The target is an ArsR family transcriptional regulator, or possibly one domain of it.

Target sequence: MAIKDRLNAIETIEAISNAPEVKKYVEAHLKTKDAKKIMRECETPRTRSHLQAHFNFNSGPALDYHLKPLREADLLRQKIEEDGTILFEWSNLFRRLPKSIIKTILLDGK

Starting binder, an 83-residue helical minibinder: SLPPKEKAILIDEALEYGMYILKYVIKHPDKDPDDLKYKLRKAKKILNRIAKELENDDNPHIKYGVEQLKEYAEVVEKVEKEL

In silico complex, binder last:
Amino acid sequence: MAIKDRLNAIETIEAISNAPEVKKYVEAHLKTKDAKKIMRECETPRTRSHLQAHFNFNSGPALDYHLKPLREADLLRQKIEEDGTILFEWSNLFRRLPKSIIKTILLDGK
Amino acid sequence: SLPPKEKAILIDEALEYGMYILKYVIKHPDKDPDDLKYKLRKAKKILNRIAKELENDDNPHIKYGVEQLKEYAEVVEKVEKEL
């Protein structure tokens, strides 16, 4: 079984150990209300059509303008399924943050 | 014929190219408008070509993707006309 699996586990442990620094990084990339709302909605994997309808964005480019920074910061992950479905969900980085930190980060107006 | 996942990847790559060009235009208001218009026209052509290649696919996920390509092309055209 692969050295890669053990290295991934080590990286995960390091991420947990550096939670205050990771929190700071995540906060720097989750400043807008829309970004926080998108992250809250994507705790469950969501399609483009779900997100576009849920947030009532005027167009696909308007939705993607908000999604792209979250994907580039590794807060959201895109997954393309075998049946052609495109999904957006929390990244491993964001999902592995302590639950209390996630709640604090995603609170609107805090 | 390509598997549905490969078609979805093609659609995704085209949408990402479209967003890259739209953001480029937004980030460079000082560039020559004719150069920006050229980039937008190329993006529109690519988006519409891929939409046309996939327009007869019966897979609902691919159909939705084709609609997104067309919507992107419309936005690209609107931005071009406003330059």

The site has a helical part, including target Arg48, Gln52 and the stretch from Gly60 to Glu72, and a strand-and-loop part running from Gln78 to Ile86. The binder meets it mainly with helices 1 and 3.

All structures and binding effects here are computed, with nothing measured. Each mutant is built on and compared with the best design so far, which I call the template.

## Mutant 1: positions 4 and 12

Relative to the template, changing proline 4 to alanine and aspartate 12 to leucine gives a much poorer predicted binder. In the template, Pro4 rests on target Asp83, while Asp12 hydrogen-bonds to target Gln78 and touches Ile80. Leucine cannot make that bond, but the mutant has no reliable pose and either change could be responsible.

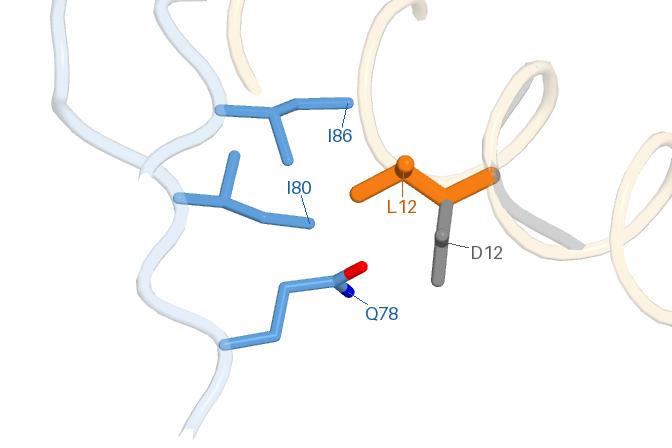
Aspartate 12 to leucine, overlaid on the template pose near target Gln78 and Ile80, with the old side chain gray, the new one orange and target residues blue. Each close-up shows one of several predicted models, with close polar atoms joined by dashes; the description keeps to bonds found in a majority of the models.

## Mutant 2: positions 15 and 71

Leucine 15 to glutamine with glutamate 71 to threonine is a large predicted step backward, with no dependable placement. Binder Leu15 only grazes target Arg48, while Glu71 contacts target Ser59 and hydrogen-bonds to the Gly60 backbone. Threonine may be too short for that job, though glutamine could also be at fault.

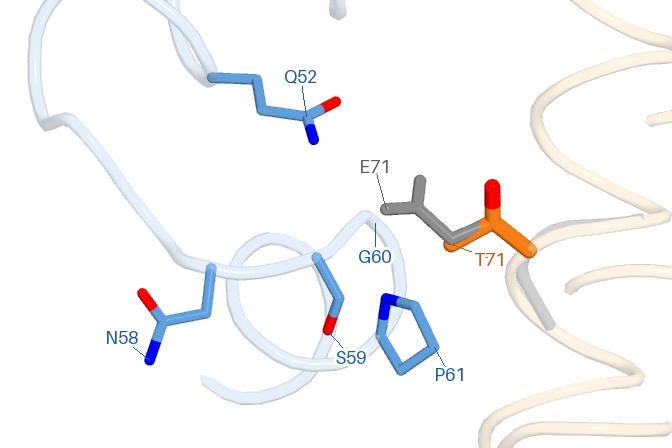
Glutamate 71 to threonine, overlaid on the template pose near target Ser59 and Gly60.

## Mutant 3: position 72

The effect of tyrosine 72 to phenylalanine on predicted binding is a steep reduction. Binder Tyr72 lies against target Gly60, Pro61 and Asp64 and hydrogen-bonds to Asp64. Removing just its hydroxyl leaves no trustworthy pose, which suggests that this bond anchors the helix.

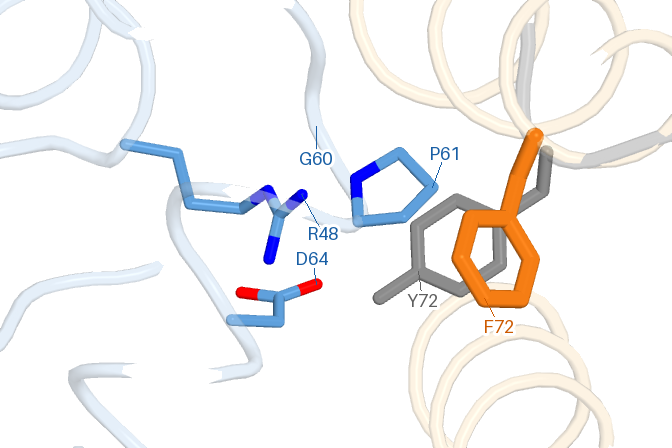
Tyrosine 72 to phenylalanine, overlaid on the template pose near target Gly60, Pro61 and Asp64.

## Mutant 4: positions 4 and 15

If you change proline 4 to serine and leucine 15 to threonine, predicted binding drops sharply. Small polar groups replace the nonpolar ones beside target Asp83 and Arg48, and the docking becomes uncertain. Such modest contacts don't readily explain so large a loss.

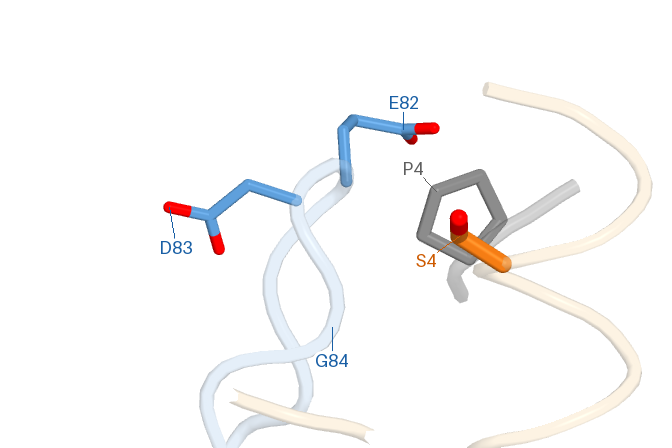
Proline 4 to serine, overlaid on the template pose near target Glu82, Asp83 and Gly84.

## Mutant 5: positions 15, 23, 72 and 75

For leucine 15 to lysine, lysine 23 to glutamate, tyrosine 72 to histidine and valine 75 to phenylalanine, the computed outlook is strongly negative. No convincing complex emerges. Losing the Tyr72 hydroxyl is a plausible cause, but phenylalanine might also crowd target Pro61, where Val75 sits, and Lys15 puts a positive charge near target Arg48.

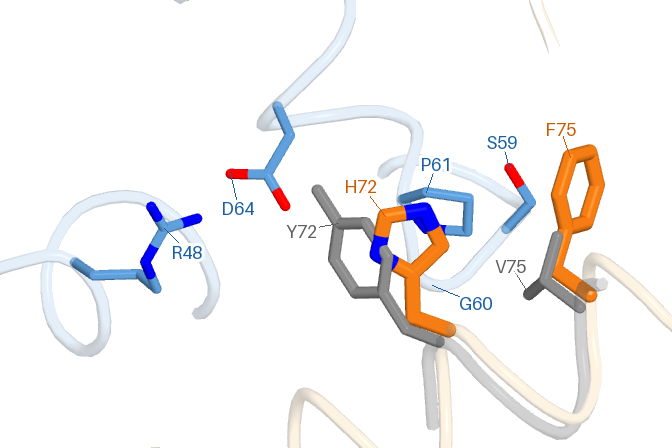
Tyrosine 72 to histidine and valine 75 to phenylalanine, with target Gly60, Pro61 and Asp64.

## Mutant 6: positions 5, 23, 61 and 68

If the binder takes on lysine 5 to glutamate, lysine 23 to glutamine, histidine 61 to glutamine and glutamine 68 to histidine, its engagement is predicted to be badly impaired. The Lys5 salt bridge to target Glu82 would become a repulsion. Hydrogen bonds from His61 to target Thr85 and from Gln68 to target Arg48 and Gln52 are also at stake. With the pose unresolved, I can't apportion blame.

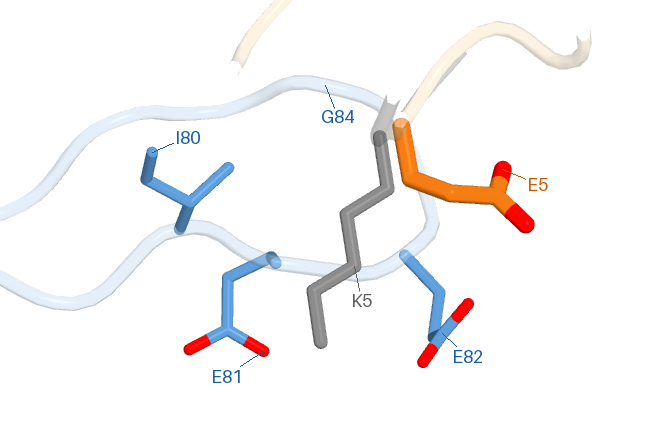
Lysine 5 to glutamate, overlaid on the template pose near target Ile80, Glu81 and Glu82.

## Mutant 7: positions 59 and 64

Changing asparagine 59 to histidine and tyrosine 64 to glutamine makes a far weaker predicted binder, without a settled pose. Binder Asn59, in a loop, hydrogen-bonds to the backbone of target Asp83. Tyr64 leans on target Arg48 and Ser49 and bonds to Gln52. Disturbing both patches at once may be too much.

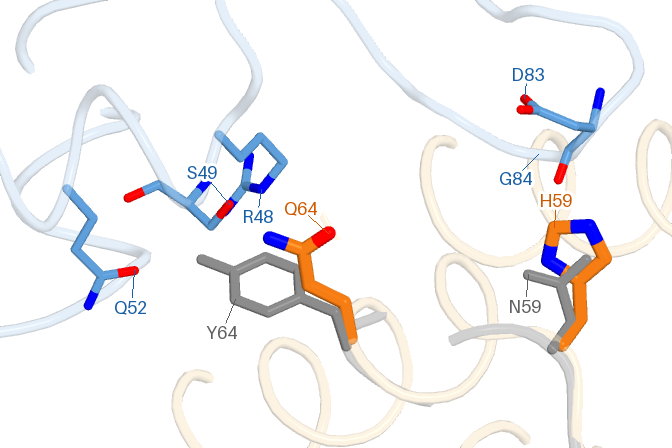
Tyrosine 64 to glutamine and asparagine 59 to histidine, overlaid on the template pose near target Arg48, Gln52 and Asp83.

## Mutant 8: position 12

Aspartate 12 to proline comes out as a severe predicted regression, with no credible docking. The hydrogen bond to target Gln78 is no longer possible. Proline also lacks a backbone NH, so the likelier problem is a distortion of helix 1, which carries many of the binder's contacts.

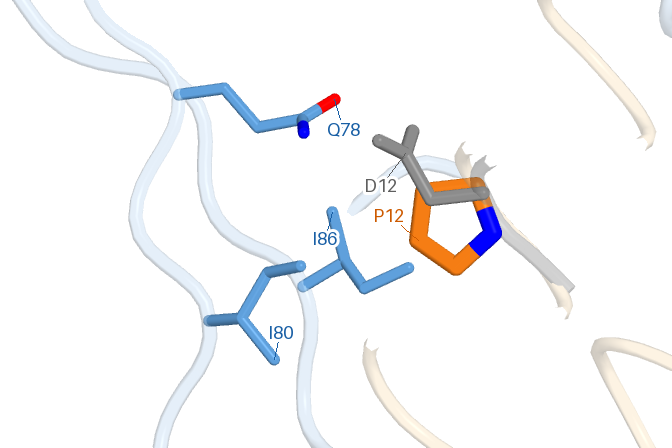
Aspartate 12 to proline, overlaid on the template pose near target Gln78, Ile80 and Ile86.

## Mutant 9: positions 16, 23 and 71

The combined effect of glutamate 16 to aspartate, lysine 23 to arginine and glutamate 71 to aspartate is a predicted improvement, so this becomes the template. The shortened acids keep their partners: Asp16 pairs with target Arg71, and Asp71 bonds to the target Gly60 backbone.

Where Lys23 touches only target Lys68, Arg23 also reaches Tyr65 and forms a salt bridge with Glu72. That may outweigh the loss of binder Gln68's bond to target Arg48, though no change is tested alone.

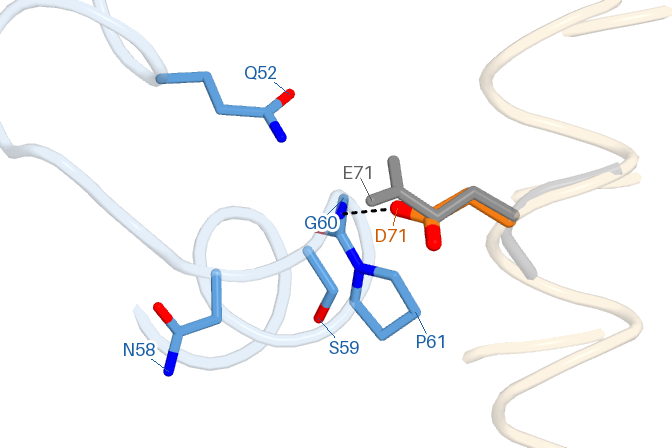
Glutamate 71 to aspartate, with target Ser59, Gly60 and Pro61.

## Mutant 10: position 15

Change leucine 15 to tyrosine and modelled binding falls a long way, leaving no reliable pose. Leu15's slight contact with target Arg48 doesn't explain this. Since glutamine, threonine and lysine also appear in poor mutants, the position may need leucine's particular shape and nonpolar character.

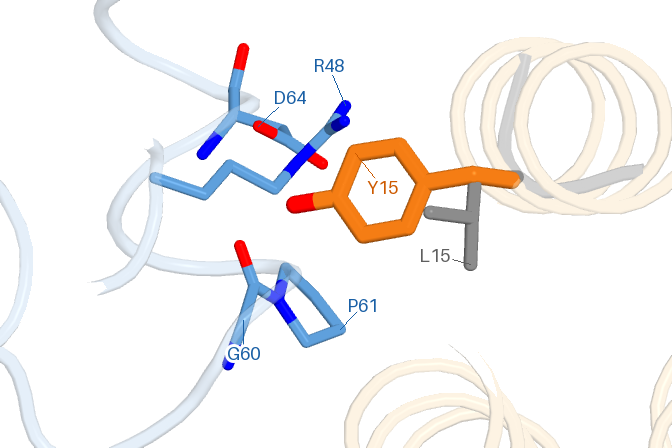
Leucine 15 to tyrosine, overlaid on the template pose near target Arg48, Pro61 and Asp64.

## Mutant 11: positions 23 and 68

For arginine 23 to methionine with glutamine 68 to aspartate, the predicted outlook is about neutral, and the template stays. Met23 keeps target Tyr65 but loses Lys68 and the Glu72 salt bridge. Asp68 trades a hydrogen bond to target Gln52 for a salt bridge with Arg48. Binder Met19 also leaves target Pro61, and Tyr64 loses its bond to target Gln52. The new charge pair may offset these losses.

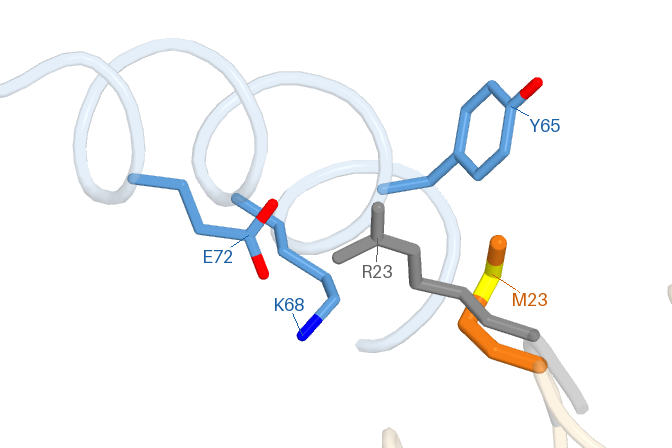
Arginine 23 to methionine, with target Tyr65, Lys68 and Glu72.

## Mutant 12: positions 26 and 61

With isoleucine 26 to arginine and histidine 61 to asparagine, engagement is expected to be enhanced, and both carry forward. Arg26 settles against target Tyr65, which isoleucine only brushes. Asn61 keeps histidine's hydrogen bond to target Thr85 and adds one to the Asp83 backbone, so a compact amide seems to suit this turn. Binder Gln68 also regains its bond to target Arg48. Either change could supply the gain.

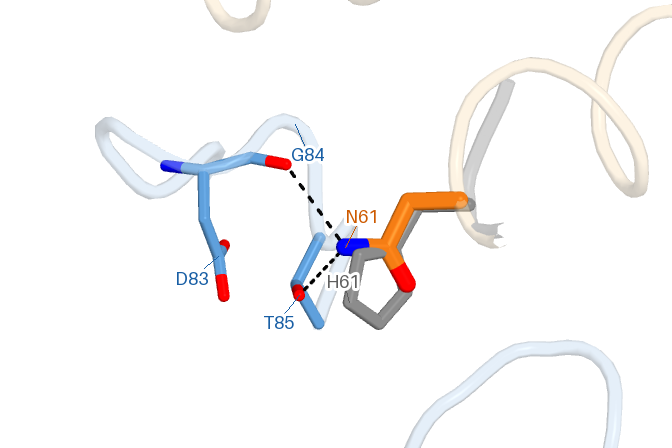
Histidine 61 to asparagine, with target Asp83, Gly84 and Thr85.

## Mutant 13: positions 20, 51, 58 and 64

Relative to the template, tyrosine 20 to aspartate, alanine 51 to isoleucine, aspartate 58 to proline and tyrosine 64 to histidine make a better predicted binder. All four are kept. Position 20, previously without a steady contact, now forms a salt bridge with target Lys68. Binder Asp12 gains one with target Arg48, while Gln68 touches that arginine without bonding to it.

His64 gives up tyrosine's contacts with target Arg48 and Gln52 and only skims Ser49, so that tyrosine looks dispensable here. Binder positions 51 and 58 have no steady target contact before or after, so any contribution is presumably indirect.

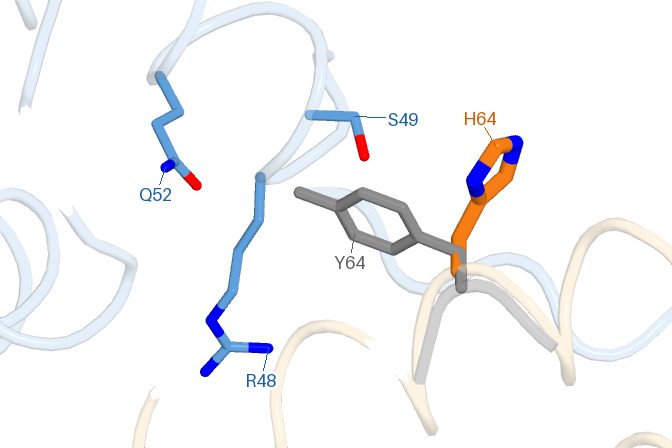
Tyrosine 64 to histidine, with target Arg48, Ser49 and Gln52.

## Mutant 14: positions 4, 5 and 72

Proline 4 to histidine, lysine 5 to tyrosine and tyrosine 72 to valine add up to a major predicted regression, with no clear placement. The binder loses the groups that bond to the side chains of target Glu82 and Asp64, along with the proline against Asp83. Given mutant 3, position 72 alone might account for it.

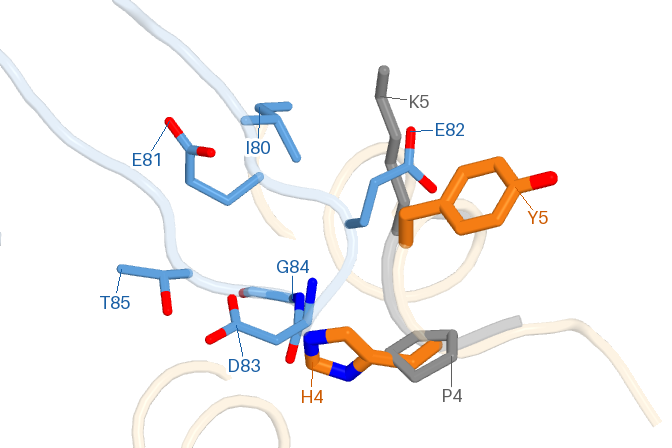
Lysine 5 to tyrosine and proline 4 to histidine, overlaid on the template pose near target Ile80, Glu82 and Asp83.

## Mutant 15: position 12

The computed effect of aspartate 12 to alanine is an improvement, making this the template. The salt bridge to target Arg48 and hydrogen bond to Gln78 both go, and Ala12 only lightly touches target Gln78, Ile80 and Ile86. Binder Asp16 gains a backbone hydrogen bond with target Lys68.

My inference is that a small, helix-friendly residue fits best here and avoids stripping water from a charge beside the target's isoleucines. That would fit the earlier results if leucine is too bulky and proline bends the helix.

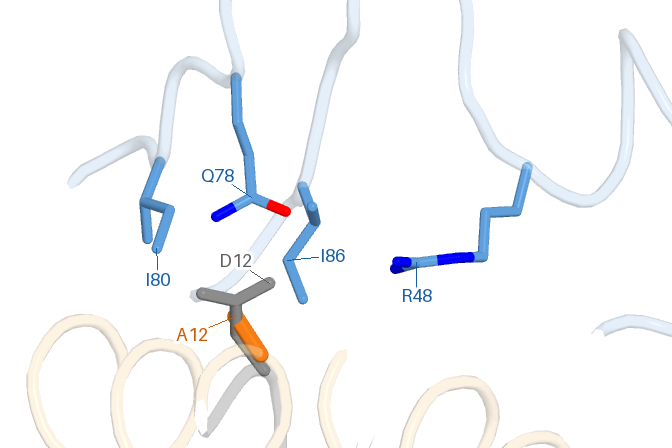
Aspartate 12 to alanine, with target Arg48, Gln78, Ile80 and Ile86.

## Mutant 16: positions 9, 15, 59 and 68

If you change isoleucine 9 to glutamate, leucine 15 to glutamate, asparagine 59 to alanine and glutamine 68 to histidine, predicted binding plunges and the pose is undetermined. Charges replace nonpolar contacts with target Ile80 and Arg48, alanine cannot make asparagine's bond to the target Asp83 backbone, and the bond to target Gln52 is at risk. Any of these could contribute.

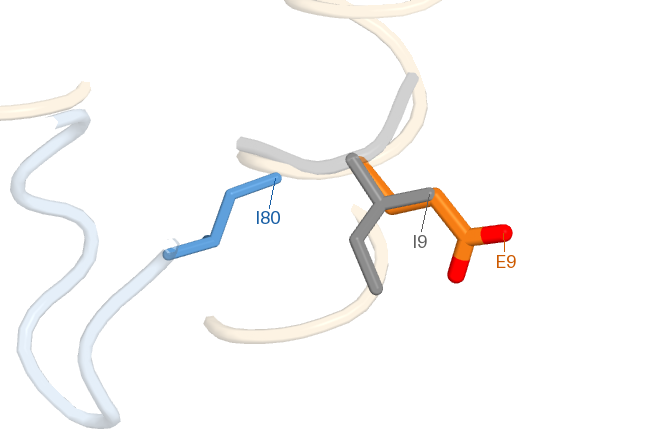
Isoleucine 9 to glutamate, overlaid on the template pose near target Ile80.

## Mutant 17: positions 8, 9 and 15

With alanine 8 to valine, isoleucine 9 to threonine and leucine 15 to arginine, the modelled outlook is very poor and the docking unreliable. Binder Ala8 sits against target Gly84 and Ile86, where valine may not fit. Threonine offers target Ile80 less nonpolar surface, and arginine could repel target Arg48. These effects can't be separated.

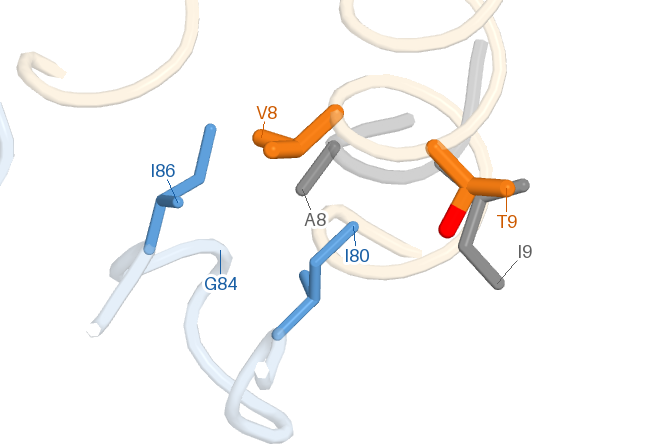
Alanine 8 to valine and isoleucine 9 to threonine, with target Ile80, Gly84 and Ile86.

## Mutant 18: position 72

If the current template takes on tyrosine 72 to phenylalanine, predicted engagement is severely impaired. As in mutant 3, no dependable pose remains. The gains elsewhere apparently cannot replace the hydrogen bond to target Asp64.

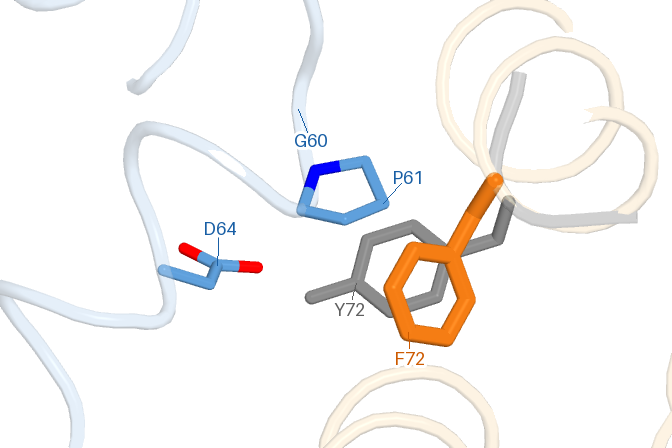
Tyrosine 72 to phenylalanine, overlaid on the current template pose near target Gly60, Pro61 and Asp64.

## Mutant 19: positions 19 and 68

Relative to the template, methionine 19 to glycine with glutamine 68 to aspartate gives a poorer predicted binder. Gly19 abandons methionine's contacts with target Pro61, Asp64, Tyr65 and Lys68. Binder Asp16 loses its backbone bond with target Lys68, and Arg23 its salt bridge with target Glu72. Asp68 again swaps target Gln52 for a salt bridge with Arg48. Because that change appears in neutral mutant 11, I suspect the glycine, which removes packing and tends to loosen helices.

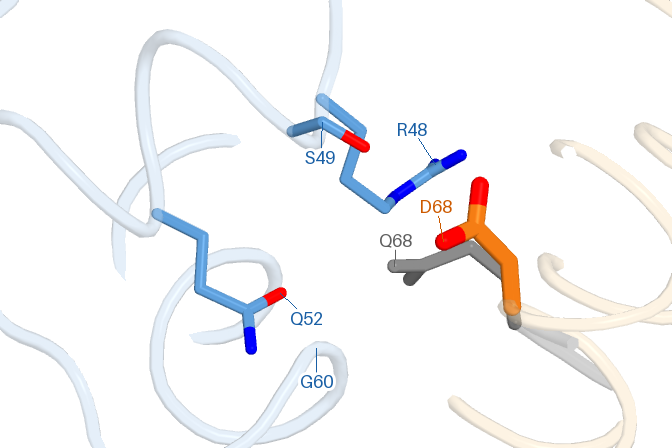
Glutamine 68 to aspartate, with target Arg48 and Gln52.

## What this target wants

The best design is mutant 15, which also carries the changes from mutants 9, 12 and 13. It has a confidently modelled interface and is predicted to bind far better than the starting binder.

Final sequence: SLPPKEKAILIAEALDYGMDILRYVRKHPDKDPDDLKYKLRKAKKILNRIIKELENDPNPNIKHGVEQLKDYAEVVEKVEKEL

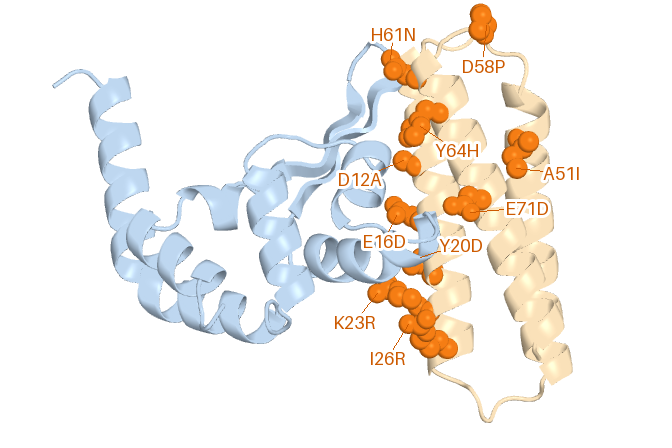
The final complex, with the target pale blue, the binder pale orange and side chains that differ from the start shown as orange spheres.

Around target Pro61 and Asp64, the predictions favor binder Tyr72 with its hydroxyl, flanked by nonpolar Met19, Leu22 and Val75. Leucine is preferred at binder position 15, beside target Arg48. Nearby, binder Asp71 bonds to the target Gly60 backbone, and Gln68 to target Gln52.

Along the target's charged helix, they favor complementary side chains: binder Asp16 for Arg71, Asp20 for Lys68 and Arg23 for Glu72, with Arg26 against Tyr65. At the strands and turn, the favored binder has small residues at 8 and 12, Ile9 against target Ile80, Pro4 against Asp83, Lys5 paired with Glu82, and asparagines at 59 and 61 bonding to the Asp83 backbone. Most of these preferences come from grouped changes and are tentative.

The clearest things to avoid, by these predictions, are removing the Tyr72 hydroxyl, putting tyrosine at 15 and putting proline at 12. Avoid also assuming that every polar contact helps, since Ala12 is predicted to do better than an aspartate that makes a salt bridge.